# Shaping a nanobody against thioredoxin domain-containing protein 17

The target is thioredoxin domain-containing protein 17, a small thioredoxin-fold protein from jawed vertebrates. The binder is a nanobody (VHH).

Target sequence: MARYEEVSVSGFEEFHRAVEQHNGKTIFAYFTGSKDAGGKSWCPDCVQAEPVVREGLKHISEGCVFIYCQVGEKPYWKDPNNDFRKNLKVTAVPTLLKYGTPQKLVESECLQANLVEMLFSED

Starting nanobody: EVQLVESGGGVVQPGGSLRLSCVASRISISDAVMAWYRQTPGNQRDWLATIFPNRKNLYADSVKGRFTVSRDNAKNTVYLQMNSLRPEDTALYYCRDFLLGYWGQGTLVTVSS

The target's site spans helical residues from Phe12 to Glu20 and from Asp83 to Leu88, along with loop residues including Asn23, Asn81, Lys89 and Tyr99 to Pro102. Numbering runs sequentially along each chain and follows no antibody scheme.

Every structure and binding effect here is computed, and none is measured. Each candidate makes its swaps in the reference, the best nanobody so far, and is compared with it.

## 1. Arg55Lys and Arg96Gly

The binder's Arg55, in CDR2, rests on the target's Phe12 and forms salt bridges with Glu13 and Asp83. In CDR3, Arg96 only grazes the target's Asn23. May I ask whether Arg55Lys with Arg96Gly is bad news for predicted binding?

Yes, very bad news, and the reference stays. No reliable binding arrangement emerges. Lysine keeps the charge but lacks arginine's broad, flat tip, which may matter between the target's acids, though the glycine could also be responsible.

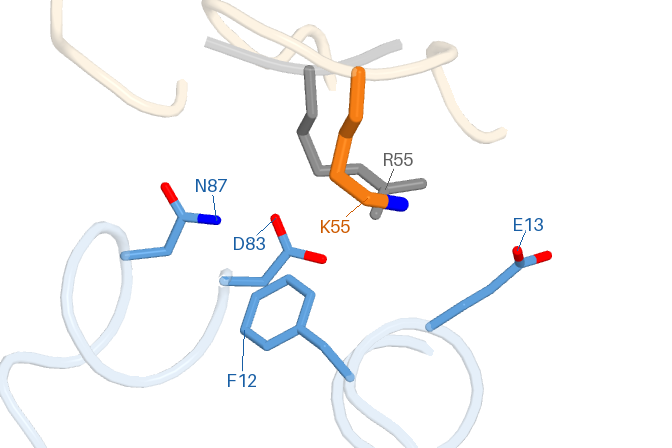
Arg55Lys beside the target's Phe12, Glu13, Asp83 and Asn87, with the old side chain gray, the new one orange and target residues blue. Throughout, dashed lines are the polar contacts of just the one model drawn; the text follows the consensus of the predictions, so the two can differ.

## 2. Pro53Ile and Leu58Arg

In the binder's CDR2, Pro53 brushes the target's Asn87, and Leu58 lies against its Glu13 and His16. With Pro53Ile and Leu58Arg, is modelled binding tightened or loosened?

Greatly loosened, by the look of it, so neither swap is kept. Ile53 meets the target's Lys86 and hydrogen-bonds to Asn87 through its backbone. Arg58 pairs with the target's Glu13 and bonds to His16, but sits near Arg17, which loses its bond to the binder's Tyr59. Repulsion between the arginines may offset the gains in this arrangement.

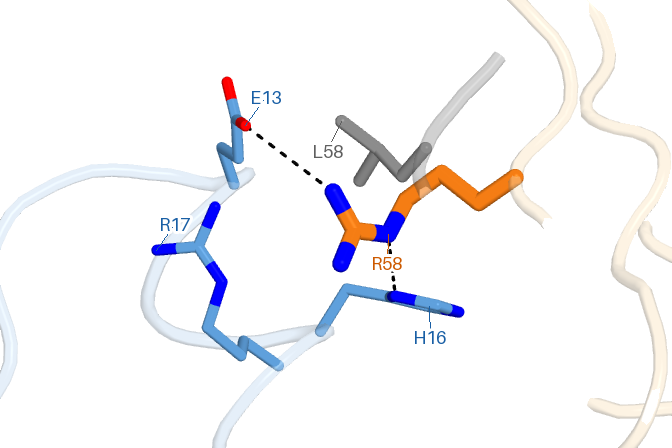
Leu58Arg with the target's Glu13, His16 and Arg17.

## 3. Asn54Asp and Leu99Thr

The binder's Asn54, in CDR2, leans on the target's Lys86 and hydrogen-bonds to Asn87, which CDR3's Leu99 just reaches. Could you tell me whether the Asn54Asp, Leu99Thr candidate is expected to keep, gain or lose binding?

It is likely to lose a great deal, and is set aside. The model cannot place it with confidence. Aspartate gives up a hydrogen-bond donor and adds negative charge near the target's Asp83, a plausible cost, but the threonine's share is unknown.

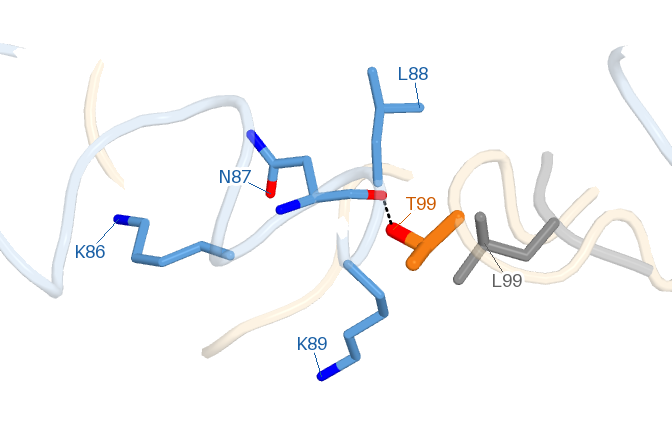
Leu99Thr with the target's Lys86, Asn87, Leu88 and Lys89.

## 4. Arg55Asn and Tyr59Glu

The binder's Arg55 spans the target's Phe12, Glu13 and Asp83, while the backbone of Tyr59, in CDR2, bonds to the target's Arg17. Would Arg55Asn with Tyr59Glu be bad news for computed binding?

Yes, severely so, and the reference stands. The candidate finds no dependable position on the target. Asparagine is short and neutral, so it cannot replace the salt bridges, although Glu59 may contribute to the loss.

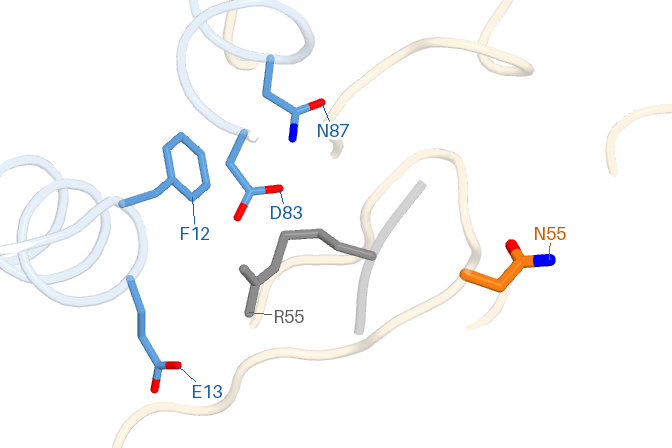
Arg55Asn, laid onto the earlier design's pose, with the target's Phe12, Glu13, Asp83 and Asn87.

## 5. Phe98His

The binder's Phe98, in CDR3, nestles against the target's His16, Leu88 and Tyr99. Does Phe98His tighten or loosen predicted binding?

Seemingly neither, so the reference is unchanged. His98 stays against the target's His16 and hydrogen-bonds to Glu20, but leaves Leu88 and Tyr99. The polar gain may roughly balance the lost hydrophobic contact.

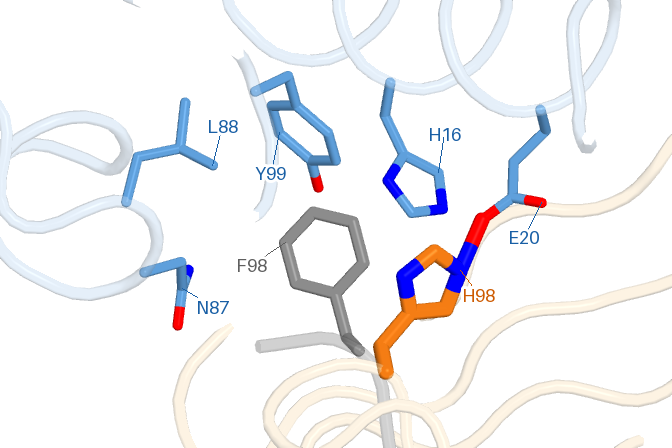
Phe98His with the target's His16, Glu20, Asn87, Leu88 and Tyr99.

## 6. Phe98Pro

The binder's Phe98 again starts against the target's His16, Leu88 and Tyr99. I would be grateful to learn whether Phe98Pro is expected to keep, gain or lose binding.

It is likely to gain, and becomes the reference. Pro98 only skims the target's Glu20 and Tyr99, while the binder's framework Arg45 adds a backbone hydrogen bond to the target's Asn23. These contacts hardly explain the gain; proline may steady CDR3 by restricting its backbone.

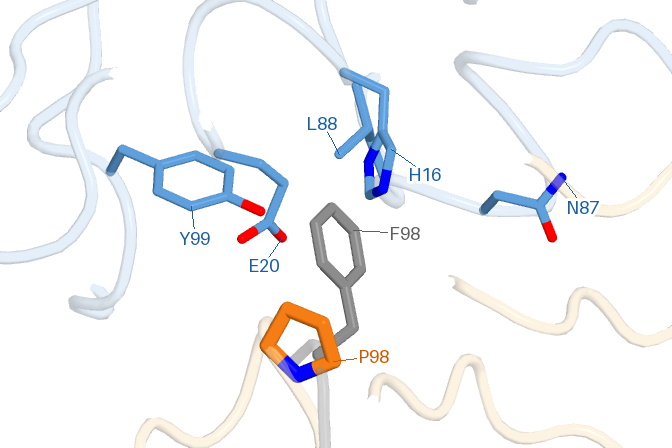
Phe98Pro with the target's His16, Glu20, Asn87, Leu88 and Tyr99.

## 7. Arg55Gly and Leu58Arg

The binder's Arg55 now covers the target's Phe12 and pairs with Asp83, while Leu58 touches the target's Glu13 and His16. Is Arg55Gly with Leu58Arg bad news for modelled binding?

Yes, very bad news, and both swaps are dropped. No trustworthy complex is predicted. Glycine removes the side chain at 55 entirely, and an arginine at 58 apparently cannot stand in for it.

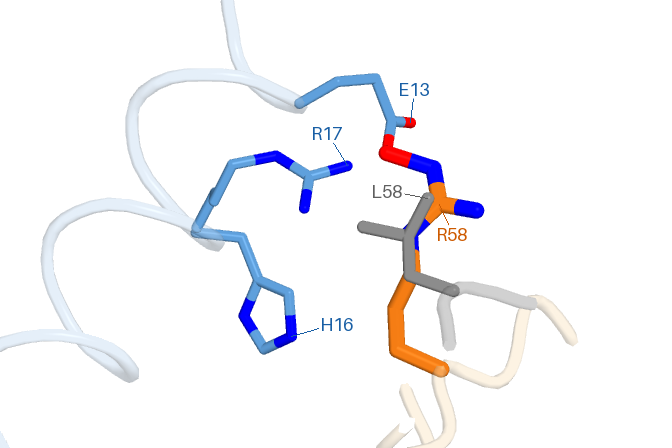
Leu58Arg with the target's Glu13, His16 and Arg17.

## 8. Asn54Ser and Arg55Gly

The binder's Asn54 rests against the target's Lys86, and Arg55 engages its Phe12 and Asp83. With Asn54Ser and Arg55Gly, is computed binding tightened or loosened?

Loosened, it appears, so the reference holds. Ser54 hydrogen-bonds to the target's Asn87 through both side chain and backbone, but Gly55 makes no lasting contact. The new bonds probably fall short of replacing the arginine's grip.

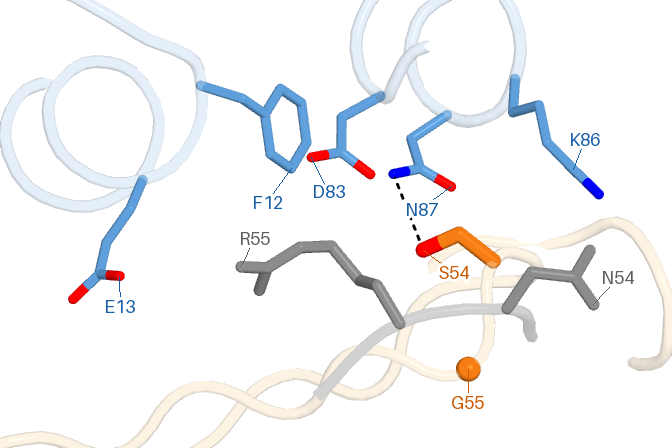
Asn54Ser and Arg55Gly with the target's Phe12, Glu13, Asp83, Lys86 and Asn87.

## 9. Asn54Lys

The binder's Asn54 sits against the target's Lys86. Should we expect Asn54Lys to keep, gain or lose binding?

It is likely to lose heavily, and is not kept. Lys54 makes only glancing contact with the target's Lys86. A long, positive side chain probably fits poorly beside another lysine.

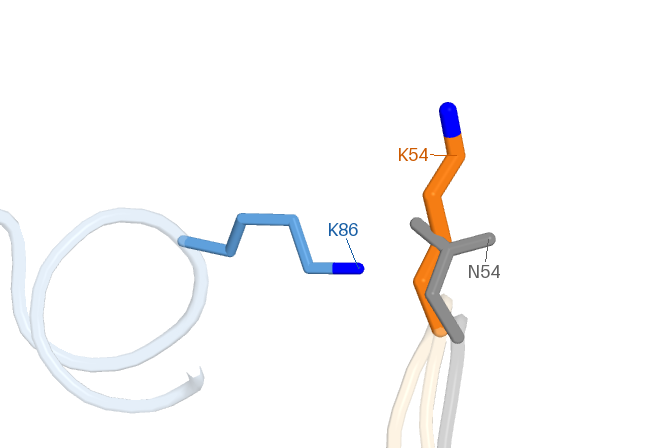
Asn54Lys with the target's Lys86.

## 10. Pro53Ile and Asn57Pro

In the binder's CDR2, Pro53 lightly touches the target's Asn87, and Asn57 has no consistent partner. If you don't mind my asking, is Pro53Ile with Asn57Pro bad news for predicted binding?

No, it's good news, and both swaps join Pro98 in the reference. The Ile53 backbone hydrogen-bonds to the target's Asn87, and the binder's Asn54 gains a bond to the target's Asn81 backbone. Pro57 makes no steady contact. Isoleucine frees a backbone NH that proline lacks, and Pro57 may stiffen the loop, but the credit cannot be divided.

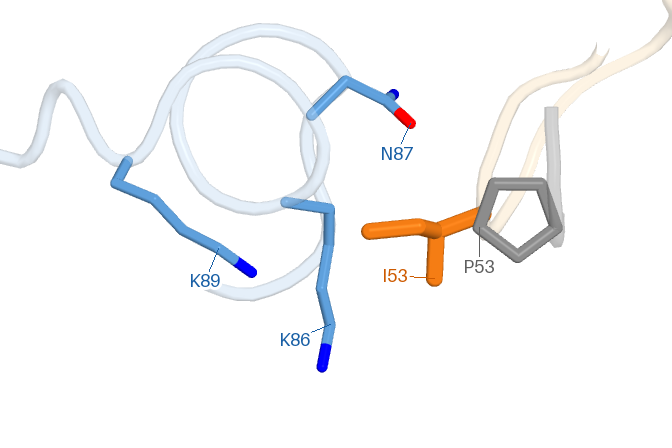
Pro53Ile with the target's Lys86, Asn87 and Lys89.

## 11. Tyr59Ile

The binder's Tyr59 bonds to the target's Arg17 through its backbone. Does Tyr59Ile leave modelled binding tighter or looser?

Far looser, by the look of it, so tyrosine stays. Ile59 loses that contact, although the binder's Asp31 gains a salt bridge with the target's Lys89. Since the lost bond comes from the backbone, the cause is probably indirect, perhaps a change in how CDR2 is supported.

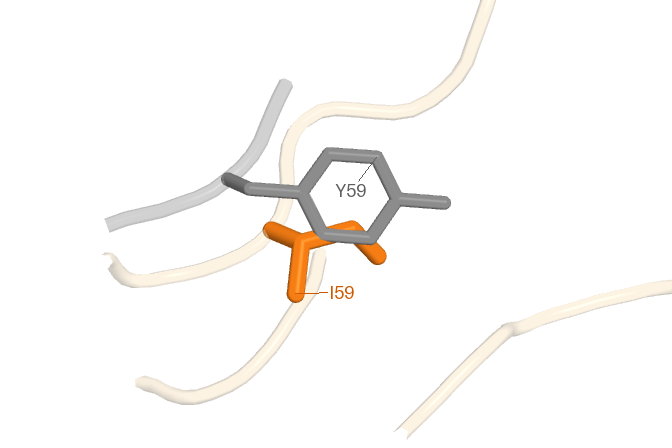
Tyr59Ile, with no target residue close enough to be drawn.

## 12. Phe52Tyr and Leu58Phe

In the binder's CDR2, Phe52 fits against the target's Phe12, His16 and Asn87, and Leu58 against its Glu13 and His16. Is the Phe52Tyr, Leu58Phe candidate expected to keep, gain or lose binding?

It is likely to lose much of it, and the reference remains. The model settles on no convincing arrangement. Both swaps add bulk around the target's His16, so crowding is possible.

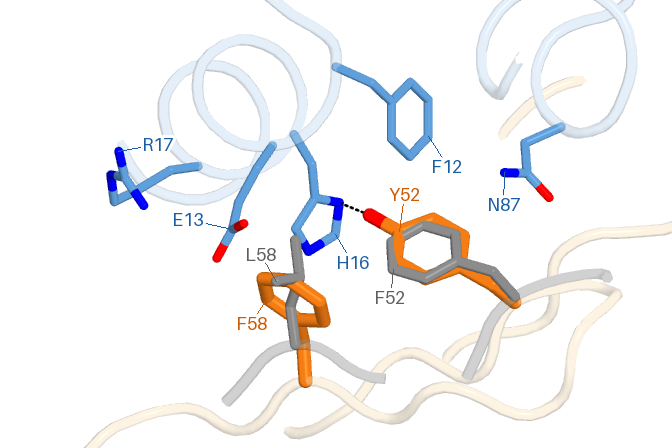
Phe52Tyr and Leu58Phe with the target's Phe12, Glu13, His16, Arg17 and Asn87.

## 13. Asn54Asp and Arg96Asn

The binder's Asn54 bonds to the target's Asn87 and Asn81 backbone while touching Lys86. Arg96 now hydrogen-bonds to the target's Asn23. Is Asn54Asp with Arg96Asn bad news for computed binding?

Yes, very bad news, and neither is retained. Asp54 forms a salt bridge with the target's Lys86 but surrenders the bonds to Asn81 and Asn87, and Asn96 loses touch with the target. Contacts with the target's Glu13, Arg17 and Glu20 also fall away. The charge pair seems poor compensation, though either swap could be responsible.

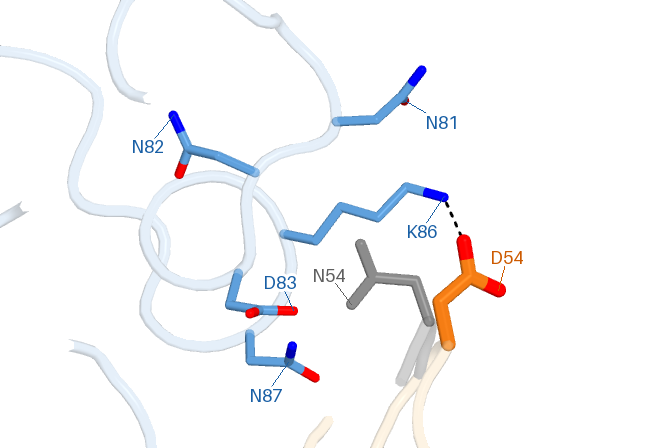
Asn54Asp with the target's Asn81, Asn82, Asp83, Lys86 and Asn87.

## 14. Pro98Trp

The binder's Pro98 just skims the target's Glu20 and Tyr99. With Pro98Trp, is predicted binding tightened or loosened?

Seemingly neither, so proline stays. Trp98 lies among the target's Phe12, Phe15, His16, Leu88 and Tyr99, and hydrogen-bonds to Glu20 and Tyr99. Meanwhile, the binder's Tyr59 and Leu99 lose the target's Arg17 and Tyr99, respectively. Those losses, or giving up proline's rigidity, may cancel the richer contact.

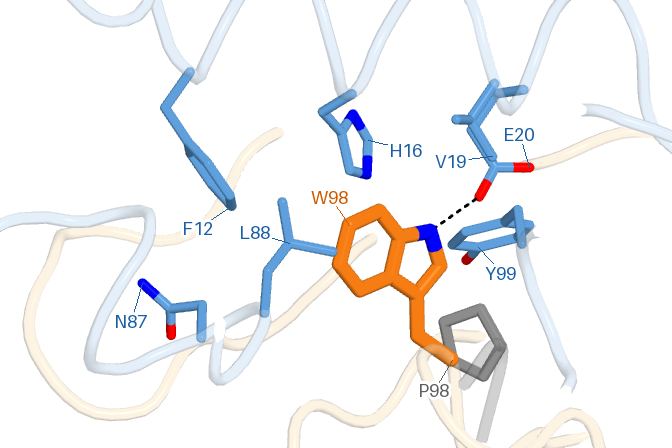
Pro98Trp with the target's Phe12, His16, Val19, Glu20, Asn87, Leu88 and Tyr99.

## 15. Phe52Tyr and Arg96Lys

The binder's Phe52 meets the target's Phe12, His16 and Asn87, while Arg96 bonds to its Asn23. May I ask whether Phe52Tyr with Arg96Lys is expected to keep, gain or lose binding?

A large loss is likely, and the reference stands. Tyr52 keeps its neighbors and hydrogen-bonds to the target's His16, but the binder's Thr50 loses its own bond there, and Lys96 has no steady partner. The added hydroxyl may compete with Thr50, and the lost bond to Asn23 may also count.

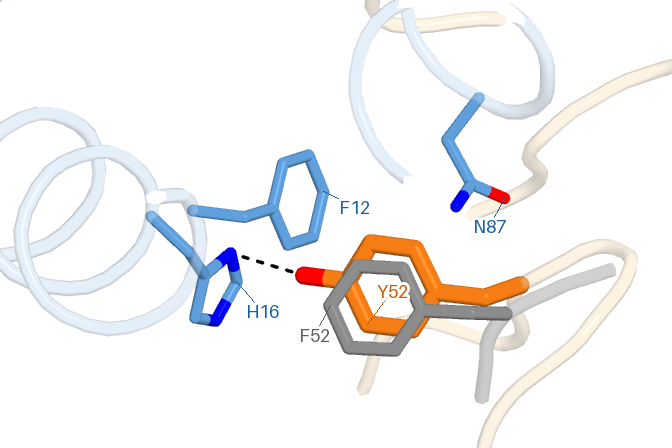
Phe52Tyr with the target's Phe12, His16 and Asn87.

## 16. Thr50Ile and Tyr59Gln

The binder's Thr50, in CDR2, touches and hydrogen-bonds to the target's His16, and Tyr59's backbone bonds to its Arg17. Would Thr50Ile with Tyr59Gln be bad news for modelled binding?

Yes, it's bad news, so both are discarded. Ile50 still touches the target's His16 but has no hydroxyl to bond with it. Gln59 drops out of contact, and the binder's framework Tyr37 loses the target's Glu20. Together, the swaps probably weaken the polar hold on this helix.

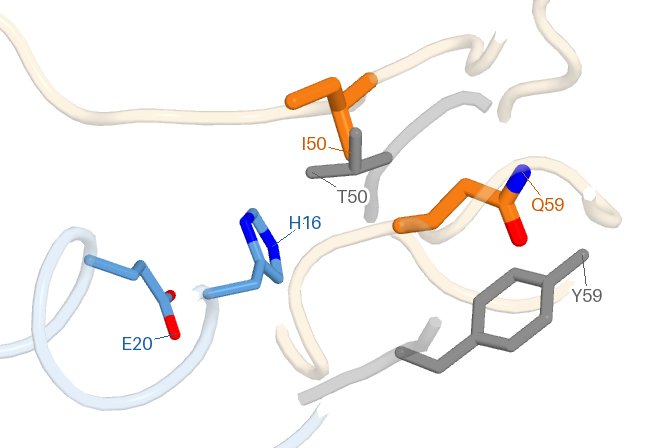
Thr50Ile and Tyr59Gln with the target's His16 and Glu20.

## 17. Leu58Arg and Pro98Trp

The binder's Leu58 rests on the target's Glu13 and His16, and Pro98 brushes its Glu20 and Tyr99. With Leu58Arg and Pro98Trp, is computed binding tightened or loosened?

Tightened, by the look of it, and this becomes the reference. Arg58 forms a salt bridge with the target's Glu13 and lies against His16, without the close approach to Arg17 seen in candidate 2. Trp98 regains its contacts from candidate 14 and also reaches the target's Val19. Because tryptophan alone changes little, Arg58 appears to tip the balance in this setting.

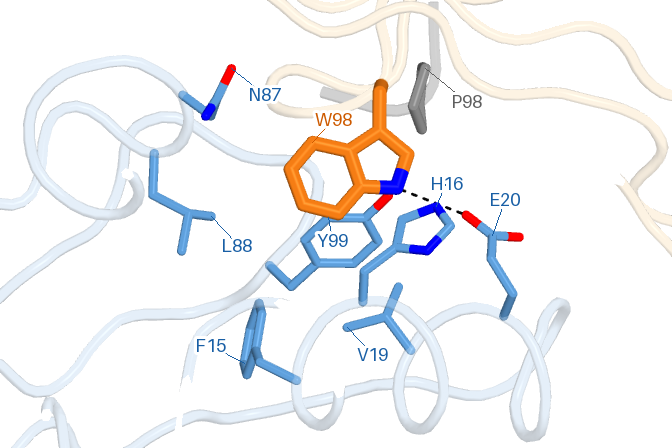
Pro98Trp with the target's Phe15, His16, Val19, Glu20, Asn87, Leu88 and Tyr99.

## 18. Arg55Asn and Leu100Phe

The binder's Arg55 lies on the target's Phe12 and pairs with Glu13 and Asp83. In CDR3, Leu100 leans on the target's Pro102. Is Arg55Asn with Leu100Phe expected to keep, gain or lose binding?

It is likely to lose a great deal, so the reference stays. Asn55 has no lasting contact, and Phe100 only grazes the target's Gly100 and Thr101. The binder's Asn54 also loses the target's Asn81, Asp83 and Lys86. Arg55 may therefore anchor its neighbor too, though the phenylalanine could share the blame.

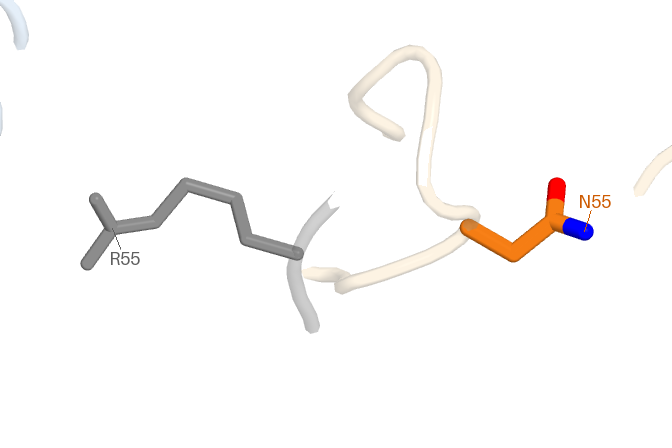
Arg55Asn, with the old binder laid onto the new pose and no target residue close enough to be drawn.

## What does this target want from a binder?

The best design is candidate 17, which carries Pro53Ile, Asn57Pro, Leu58Arg and Phe98Trp. It is predicted to bind far better than the starting nanobody, with a confidently modelled interface.

Final nanobody: EVQLVESGGGVVQPGGSLRLSCVASRISISDAVMAWYRQTPGNQRDWLATIFINRKPRYADSVKGRFTVSRDNAKNTVYLQMNSLRPEDTALYYCRDWLLGYWGQGTLVTVSS

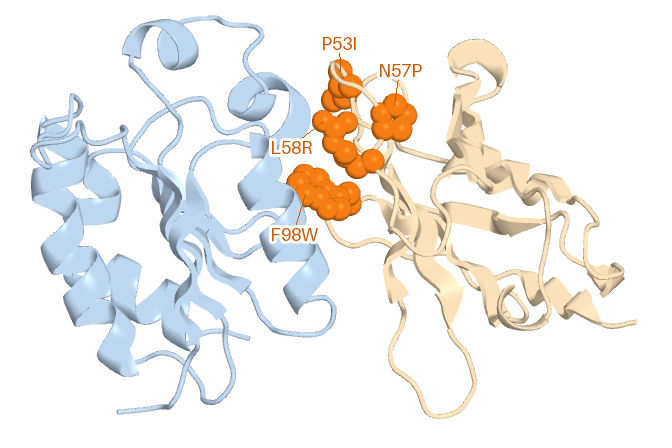
The whole final complex, with the target pale blue, the binder pale orange and side chains that differ from the start as orange spheres.

The predictions favor a CDR2 that carries much of the interface. Arginine at 55 meets the target's Phe12, Glu13 and Asp83, and neutral asparagine at 54 bonds to its Asn81, Asp83 and Asn87. The binder's Phe52 and Thr50 supply a ring and a small hydroxyl beside the target's His16. Ile53, favored together with Pro57, offers a backbone bond to the target's Asn87.

In CDR3, the predictions favor either proline at 98 or tryptophan, which fills the target's hydrophobic patch around Phe15, Leu88 and Tyr99 and does best alongside Arg58. That arginine depends on its setting, since other combinations containing it fare badly. At the edges, the binder's Tyr37 bonds to the target's Glu20, and its Asp31 pairs with the target's Lys89.

The predictions disfavor a charge at binder position 54, tyrosine at 52, and replacing Arg55, Tyr59 or Arg96. Only Asn54Lys and Tyr59Ile show this on their own, so the other warnings rest on paired swaps.